User: A loop tyrosine, with arginines nearby, marks this site on the target, a DUF4304 domain-containing protein from Mycobacteriales. How does my 63-residue minibinder meet it?

Target: MAPLTDEHLRRLAEIAEVDREGFFSRNPHLEVYRDRILLTALCQGAALHFVNGINGVKDLDVYTFYAEDPAVTYPYRRPRGLADFGESELGRHPDDHEYVGRRVDLLGRALKVAPSADPVAVVRNYLREGRTATARALAEKAVVAIDPGPRFGQIVWPVL

Starting binder: QRLELDEAIQAFKQYVEENPDIPPHELQDMQNDLRRKARAIGSPAIIQYVEEELAEAEEELRR

The two are predicted to dock like this:
């Protein structure tokens, strides 16, 4: 099992940025959310692997958290296997031996917070409160910030 | 007709996200309502589409 490295995280941040640009281009009524990005983070099992070095890596779950706009609803969004991390980087996919690489799930969630809030504190509180299915799922594993640059590599969850 | 079903599926997924403690019988009723809408359209492809969307939503609850 190849380790998950900082270079892999930088590539995921780039993949997520490209995805967001495409999403907003296809949905111009959501343009306000370009300025409401709080944090992009690797989540779930891959993030836990980054934190502890033990767990295997299956899919790569990348979330962008937004500050909710009072007038424009951010839609529920989960693209299915639309992005690919590519082969040879992480070894064979554990559930598909003919595929060498990892799919990237690219998700977005709007949080009920002010856009000027500290992004790490906001996400930690969201996970701690556990008011949504997403918050409960993410709180069971880990969250590692990958964007913006000053937060890159920061372990948002668990709080150590 | 198809747009309305897509909107209903999206609303269902959002509701489940917002209500992680939803009682199983309420969840089942909502799923069955979506199945009824799909059957009313009458397309086997649409019925399969709804089943795939419901299966995906159920899997997300277990992640």
């Amino acid at each position: 099992m190849a380790p998950l490295t900082d270079e892999h995280l930088r590539r995921l941040a780039e993949i997520a940025e490209v995805d967001r640009e495409g999403f907003f281009s296809r949905n111009p009524h959501l343009e306000v959310y370009r300025d409401r990005i709080l944090l992009t983070a690797l989540c779930q099992g891959a993030a836990l692997h980054f934190v502890n070095g033990i767990n295997g890596v299956k899919d790569l779950d990348v979330y962008t958290f937004y500050a909710e706009d009072p007038a424009v609803t951010y839609p529920y969004r989960r693209p299915r296997g639309l992005a690919d991390f590519g082969e040879s980087e992480l070894g064979r996919h554990p559930d598909d031996h003919e595929y060498v690489g990892r799919r990237v799930d690219l998700l977005g969630r709007a949080l009920k917070v002010a856009p000027s809030a500290d992004p790490v504190a906001v996400v930690r509180n969201y996970l701690r409160e556990g008011r949504t299915a997403t918050a409960r799922a993410l709180a069971e594993k880990a969250v590692v910030a990958i964007d913006p640059g000053p937060r890159f590599g920061q372990i948002v969850w668990p709080v150590l | 007709q198809r747009l309305e079903l897509d909107e209903a599926i999206q609303a269902f997924k959002q509701y489940v996200e917002e209500n992680p403690d939803i009682p199983p019988h309420e969840l089942q009723d909502m799923q069955n309502d979506l199945r009824r809408k799909a059957r009313a359209i009458g397309s086997p492809a649409i019925i399969q589409y709804v089943e795939e969307e419901l299966a995906e939503a159920e899997e997300e609850l277990r992640r």

Advisor: Every structure here, and every gain, loss or tie, is computed rather than measured. The tyrosine is target Tyr76, and Gln10 and Lys13 of the binder's first helix rest against it. Binder Glu17 forms a salt bridge with target Arg109 and hydrogen bonds with Ala133 and Thr134. In the following binder loop, Pro20 and Asp21 meet target Arg136. The binder's third helix offers glutamates to target Arg78 and Arg80.

User: How would you characterise the effect of Q10E+E18P on binding?

Advisor: It is predicted to be very unfavourable, so the start remains the best design so far. Binder Gln10 donates a hydrogen bond to the backbone of target Tyr76, while binder Glu18 only brushes the target. The variant has no reliable pose. Glutamate cannot donate that bond and proline tends to break helices, so either substitution could be responsible.

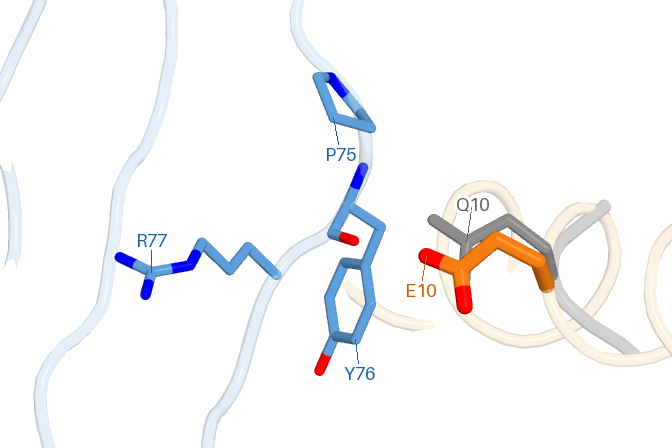
Q10E overlaid on the earlier pose near target Pro75, Tyr76 and Arg77, with the old side chain gray, the new one orange and target residues blue. The close-ups each come from a single predicted structure, whose polar contacts are dashed; the description keeps to bonds found in a majority of the models.

User: Is E17M+E53D an improvement over the best design so far?

Advisor: No, it is a predicted step backward. Binder Glu17 pairs with target Arg109, and binder Glu53 with target Arg80. Methionine has no charge and aspartate has less reach, which may compromise both pairings, though the variant's placement is too uncertain to tell.

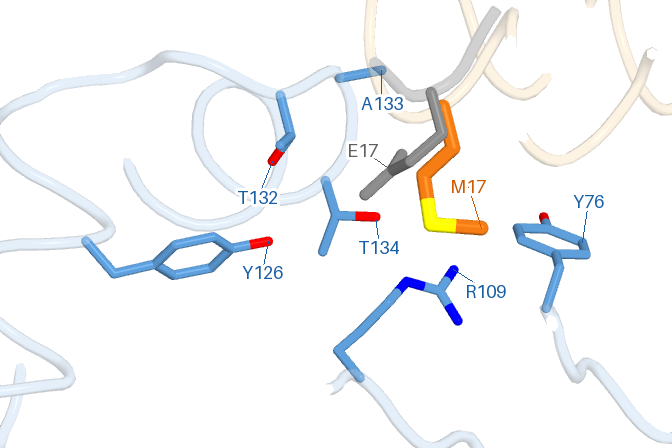
E17M overlaid on the earlier pose near target Arg109, Ala133 and Thr134.

User: Can you tell me whether E17L+E18W damages the interface?

Advisor: Yes, predicted binding suffers. Both first-helix glutamates become hydrophobic, and no dependable pose emerges. Leucine cannot reproduce the side-chain bonds to target Arg109 and Thr134, a plausible cause, but the tryptophan may contribute too.

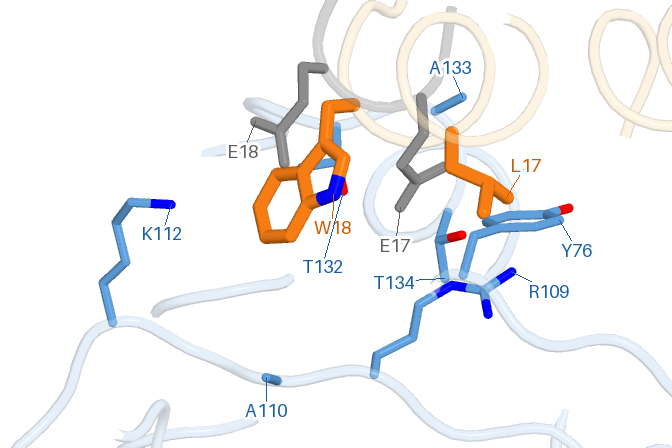
E17L+E18W overlaid on the earlier pose near target Arg109, Lys112 and Thr134.

User: Does D21L+R63A make this a weaker binder?

Advisor: Yes, it is predicted to be much weaker. In the start, binder Asp21 pairs with target Arg136, and the binder's terminal Arg63 with target Asp61 and Asp105. Neither replacement can form a salt bridge, which may be why the variant finds no clear position.

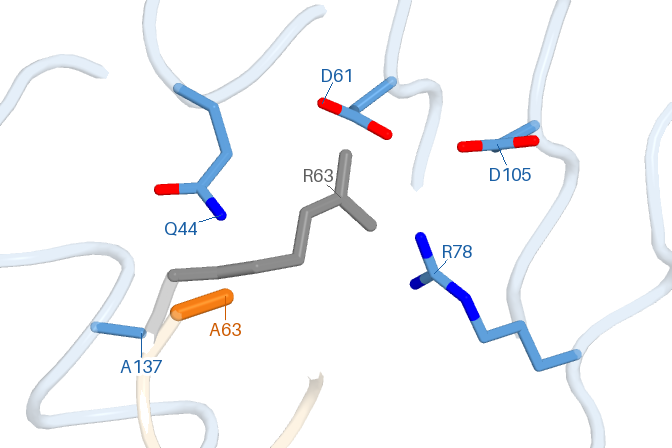
R63A overlaid on the earlier pose near target Asp61, Arg78 and Asp105.

User: What is the effect of D21W+E56S?

Advisor: Modelled binding suffers greatly. Binder Asp21 and Glu56 form salt bridges with target Arg136 and Arg80, respectively. The new contacts are uncertain, but removing acids from both the loop and the third helix probably suits this arginine-rich surface poorly.

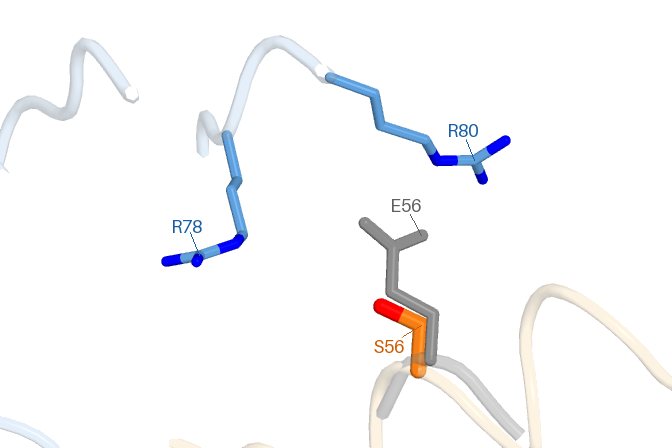
E56S overlaid on the earlier pose near target Arg78 and Arg80.

User: Does E17F+R63E improve on the best design so far?

Advisor: No, the prediction is a large step backward, with no trustworthy pose. Phenylalanine lacks the carboxylate that binder Glu17 offers target Arg109, and binder Glu63 would bring negative charge toward target Asp61 and Asp105. Either mismatch could explain it.

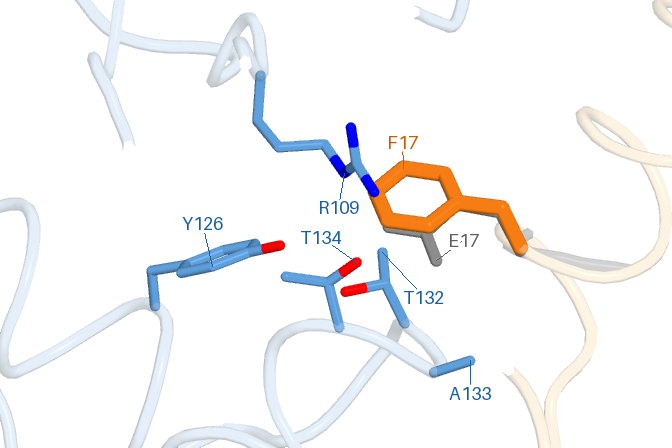
E17F overlaid on the earlier pose near target Arg109, Tyr126 and Thr134.

User: Would E18K+E53W damage the interface?

Advisor: Yes, binding is expected to suffer badly, and the start stays in place. Binder Glu18 lies at the fringe near target Lys112 and Arg131, which might repel a lysine. Tryptophan at binder position 53 cannot keep the salt bridge to target Arg80. Without a settled pose, both explanations are tentative.

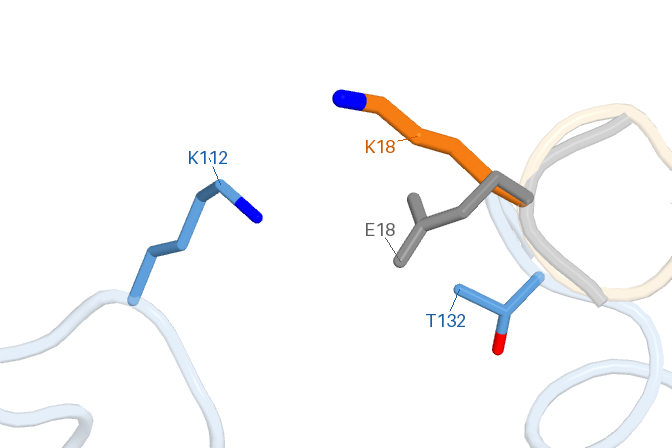
E18K overlaid on the earlier pose near target Lys112 and Thr132.

User: Does K13A+E59R weaken binding?

Advisor: No, predicted binding is stronger, and both substitutions are carried forward. Binder Lys13 rests on target Tyr76, whereas the smaller Ala13 touches Arg78 as well. Removing a positive side chain may let that arginine approach, since it now bonds with binder Gln10 and Glu53, although binder Glu56 and Glu60 lose their salt bridges. Binder position 59, previously without a lasting contact, now puts a like charge near target Arg103. The trial does not separate the two effects.

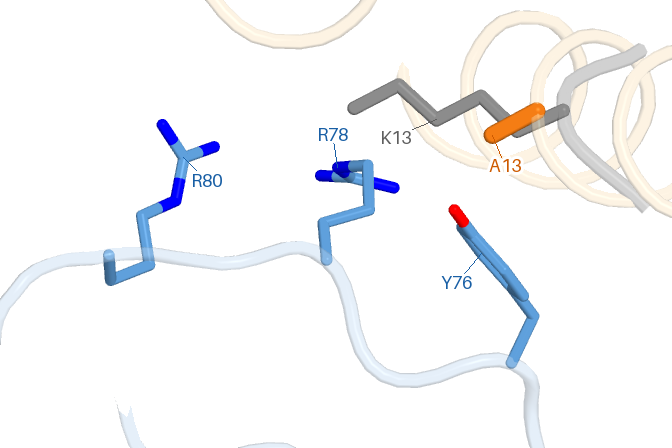
K13A with target Tyr76, Arg78 and Arg80.

User: How does I9W+D21E affect binding?

Advisor: Predicted binding is about unaltered, and neither substitution is kept. Binder Glu21 preserves the aspartate's salt bridge to target Arg136 and also lies against it, suggesting that either acid serves. Binder Ile9 grazes target Arg78, and the tryptophan merely grazes Tyr76. Some first-helix contacts disappear, while binder Glu56 gains a salt bridge to target Arg103.

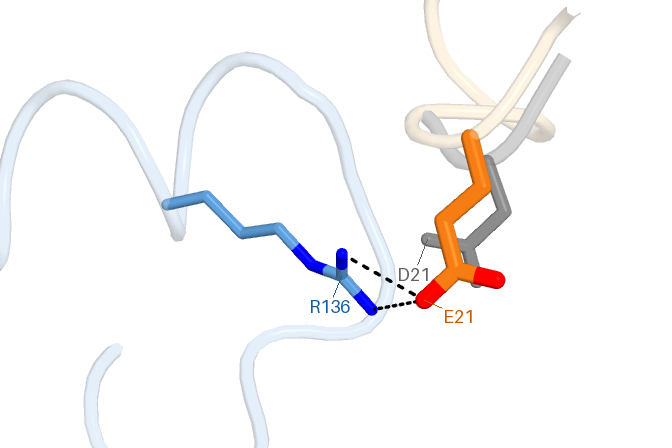
D21E with target Arg136.

User: Is E52W+E60L an improvement?

Advisor: Yes, a large predicted improvement, and it becomes the best design so far. In the binder's third helix, Glu52 has no stable contact, and Glu60 by now only skims the target. The new Trp52 lies against target Pro79, and Leu60 against target Ala133. Trading little-used charges for nonpolar contact plausibly helps, though this trial cannot divide the credit.

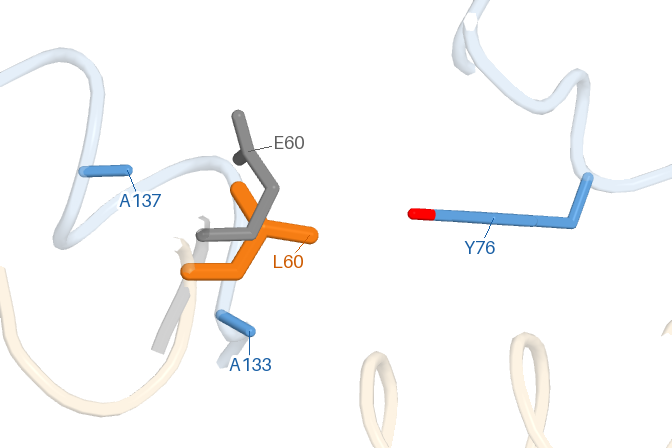
E60L with target Tyr76, Ala133 and Ala137, the old binder overlaid on the new pose.

User: Can you say whether I9M+E17I harms the interface?

Advisor: Yes, computed binding suffers severely. The binder shifts to a different pose, where neither new residue holds a contact. Gone are binder Ile9's contact with target Arg78 and binder Glu17's bonds to target Arg109, Thr132, Ala133 and Thr134. Losing that polar network seems the likelier cause.

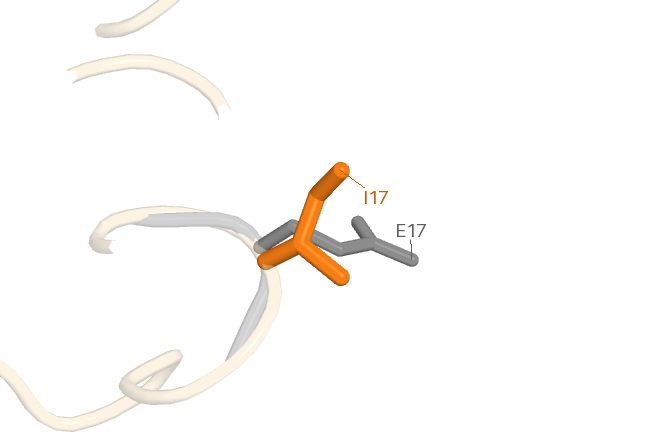
E17I with the old binder overlaid on the new pose and no target residue near enough to draw.

User: Is the binder weaker with D6E+W52E?

Advisor: No, it is predicted to be stronger, and this version goes forward. Binder position 52 returns to glutamate, exchanging contact with target Pro79 for a hydrogen bond from its backbone to target Arg78. Binder position 6 loses its faint touch on that arginine, as other first-helix contacts with it also go, while binder Gln10 and Glu53 gain contacts with target Tyr76. That rearrangement may explain the gain. Since the tryptophan is dispensable, Leu60 looks the likelier source of the earlier jump.

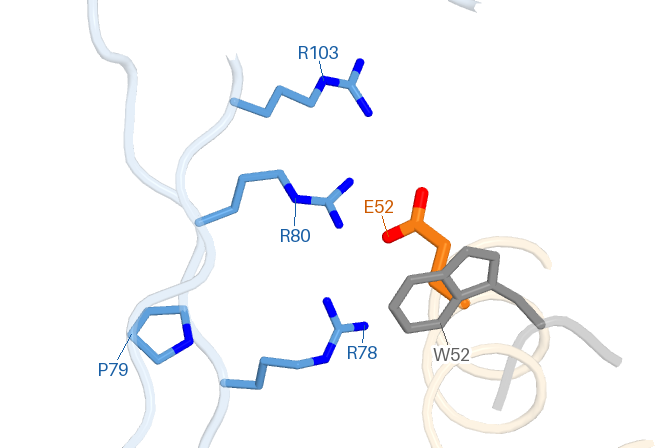
W52E with target Arg78, Pro79, Arg80 and Arg103.

User: How would you describe the effect of D21T+L61H?

Advisor: It is strongly unfavourable in the prediction, leaving no well-defined pose. Threonine cannot replace binder Asp21's charge opposite target Arg136, which may account for the loss. Binder Leu61 only brushes target Ala133, but histidine there could also matter.

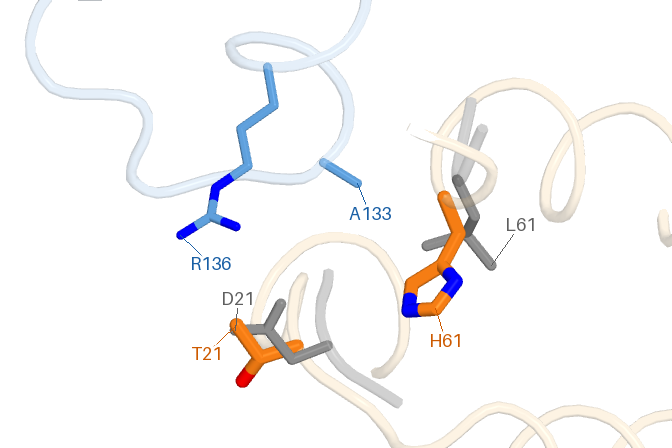
D21T+L61H with target Ala133 and Arg136.

User: Does E53F+R62K improve on the best design so far?

Advisor: No, it is a computed step backward. Binder Phe53 still lies against target Tyr76, but loses the glutamate's hydrogen bond to it and the salt bridge to target Arg78. Binder Glu52's backbone bond goes too. Binder Lys62 forms a salt bridge with target Glu140, which the arginine hardly reaches, but apparently this does not compensate.

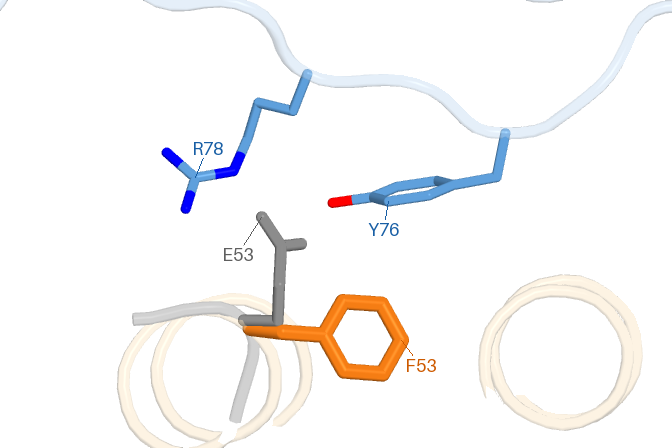
E53F with target Tyr76 and Arg78.

User: Would P20E+L60I harm the interface?

Advisor: Yes, predicted binding falls sharply, and the pose becomes uncertain. Binder Pro20 nestles against target Thr132, Ala133 and Arg136, while binder Leu60 lightly touches a patch including target Tyr63 and Ala137. Glutamate may loosen the loop, and beta-branched isoleucine may suit the helix less well.

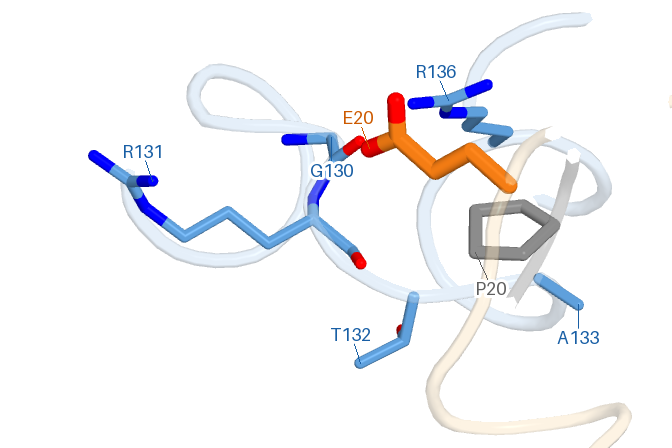
P20E overlaid on the earlier pose near target Thr132, Ala133 and Arg136.

User: Does E17Y+D21N give a weaker binder?

Advisor: Yes, it is expected to be far weaker. The binder loses the acids that pair with target Arg109 and Arg136, and cannot be placed reliably. Asparagine keeps aspartate's size without its charge, and tyrosine is neutral and bulky, so lost charge pairing is a reasonable inference.

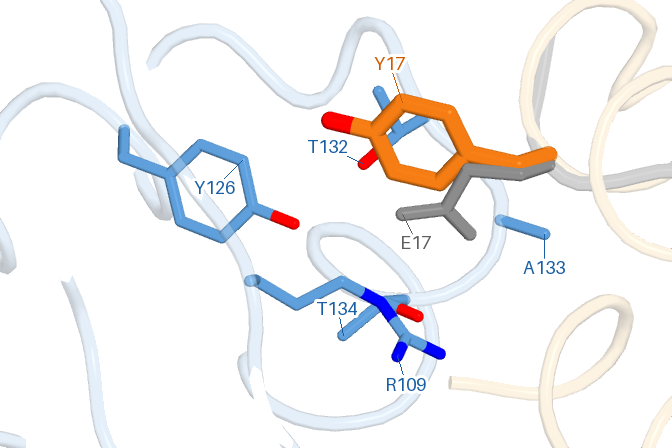
E17Y overlaid on the earlier pose near target Arg109, Tyr126 and Thr134.

User: What does E53M+R59N do to binding?

Advisor: Modelled binding suffers greatly, and neither substitution is kept. In the best design so far, binder Glu53 bonds with target Tyr76 and Arg78, and binder Arg59 now pairs with target Asp61. Neither replacement maintains a contact, which probably loosens the third helix's hold.

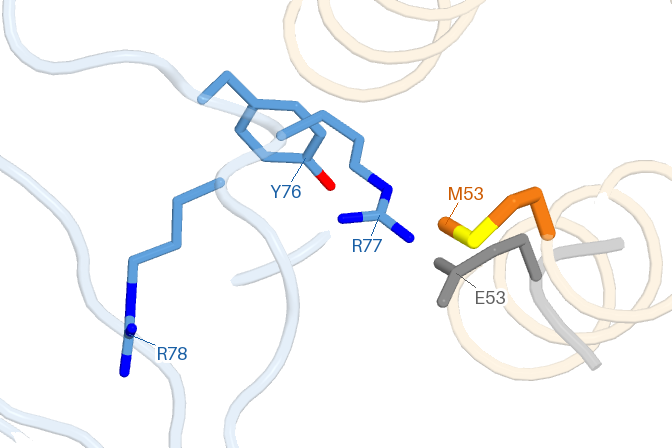
E53M with target Tyr76, Arg77 and Arg78.

User: Which design is best overall?

Advisor: The one from the D6E+W52E trial, which is predicted to bind far better than the start and differs from it by D6E+K13A+E59R+E60L.

Final binder: QRLELEEAIQAFAQYVEENPDIPPHELQDMQNDLRRKARAIGSPAIIQYVEEELAEAERLLRR

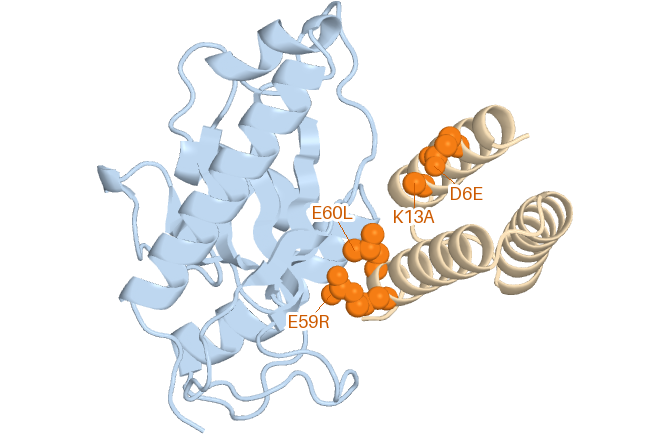
The final complex, with the target pale blue, the binder pale orange and side chains that differ from the start as orange spheres.

User: What does this target want from a binder?

Advisor: The predictions favour acids placed against its arginines: binder Glu17 at target Arg109 and Thr134, aspartate or glutamate at binder position 21 for target Arg136, and binder Glu53 at target Arg78 and Tyr76. Around these, they favour binder Gln10 and a small Ala13 against target Tyr76, binder Pro20 and a nonpolar Leu60 near target Ala133, and binder Arg59 opposite target Asp61.

Substitutions come in pairs throughout, so each preference is an inference. Still, every variant that removes the acid at binder position 17, 21 or 53 is predicted to bind worse. The predictions argue against hydrophobic or other neutral side chains there and, more tentatively, against shortening Glu53 or putting proline in the first helix.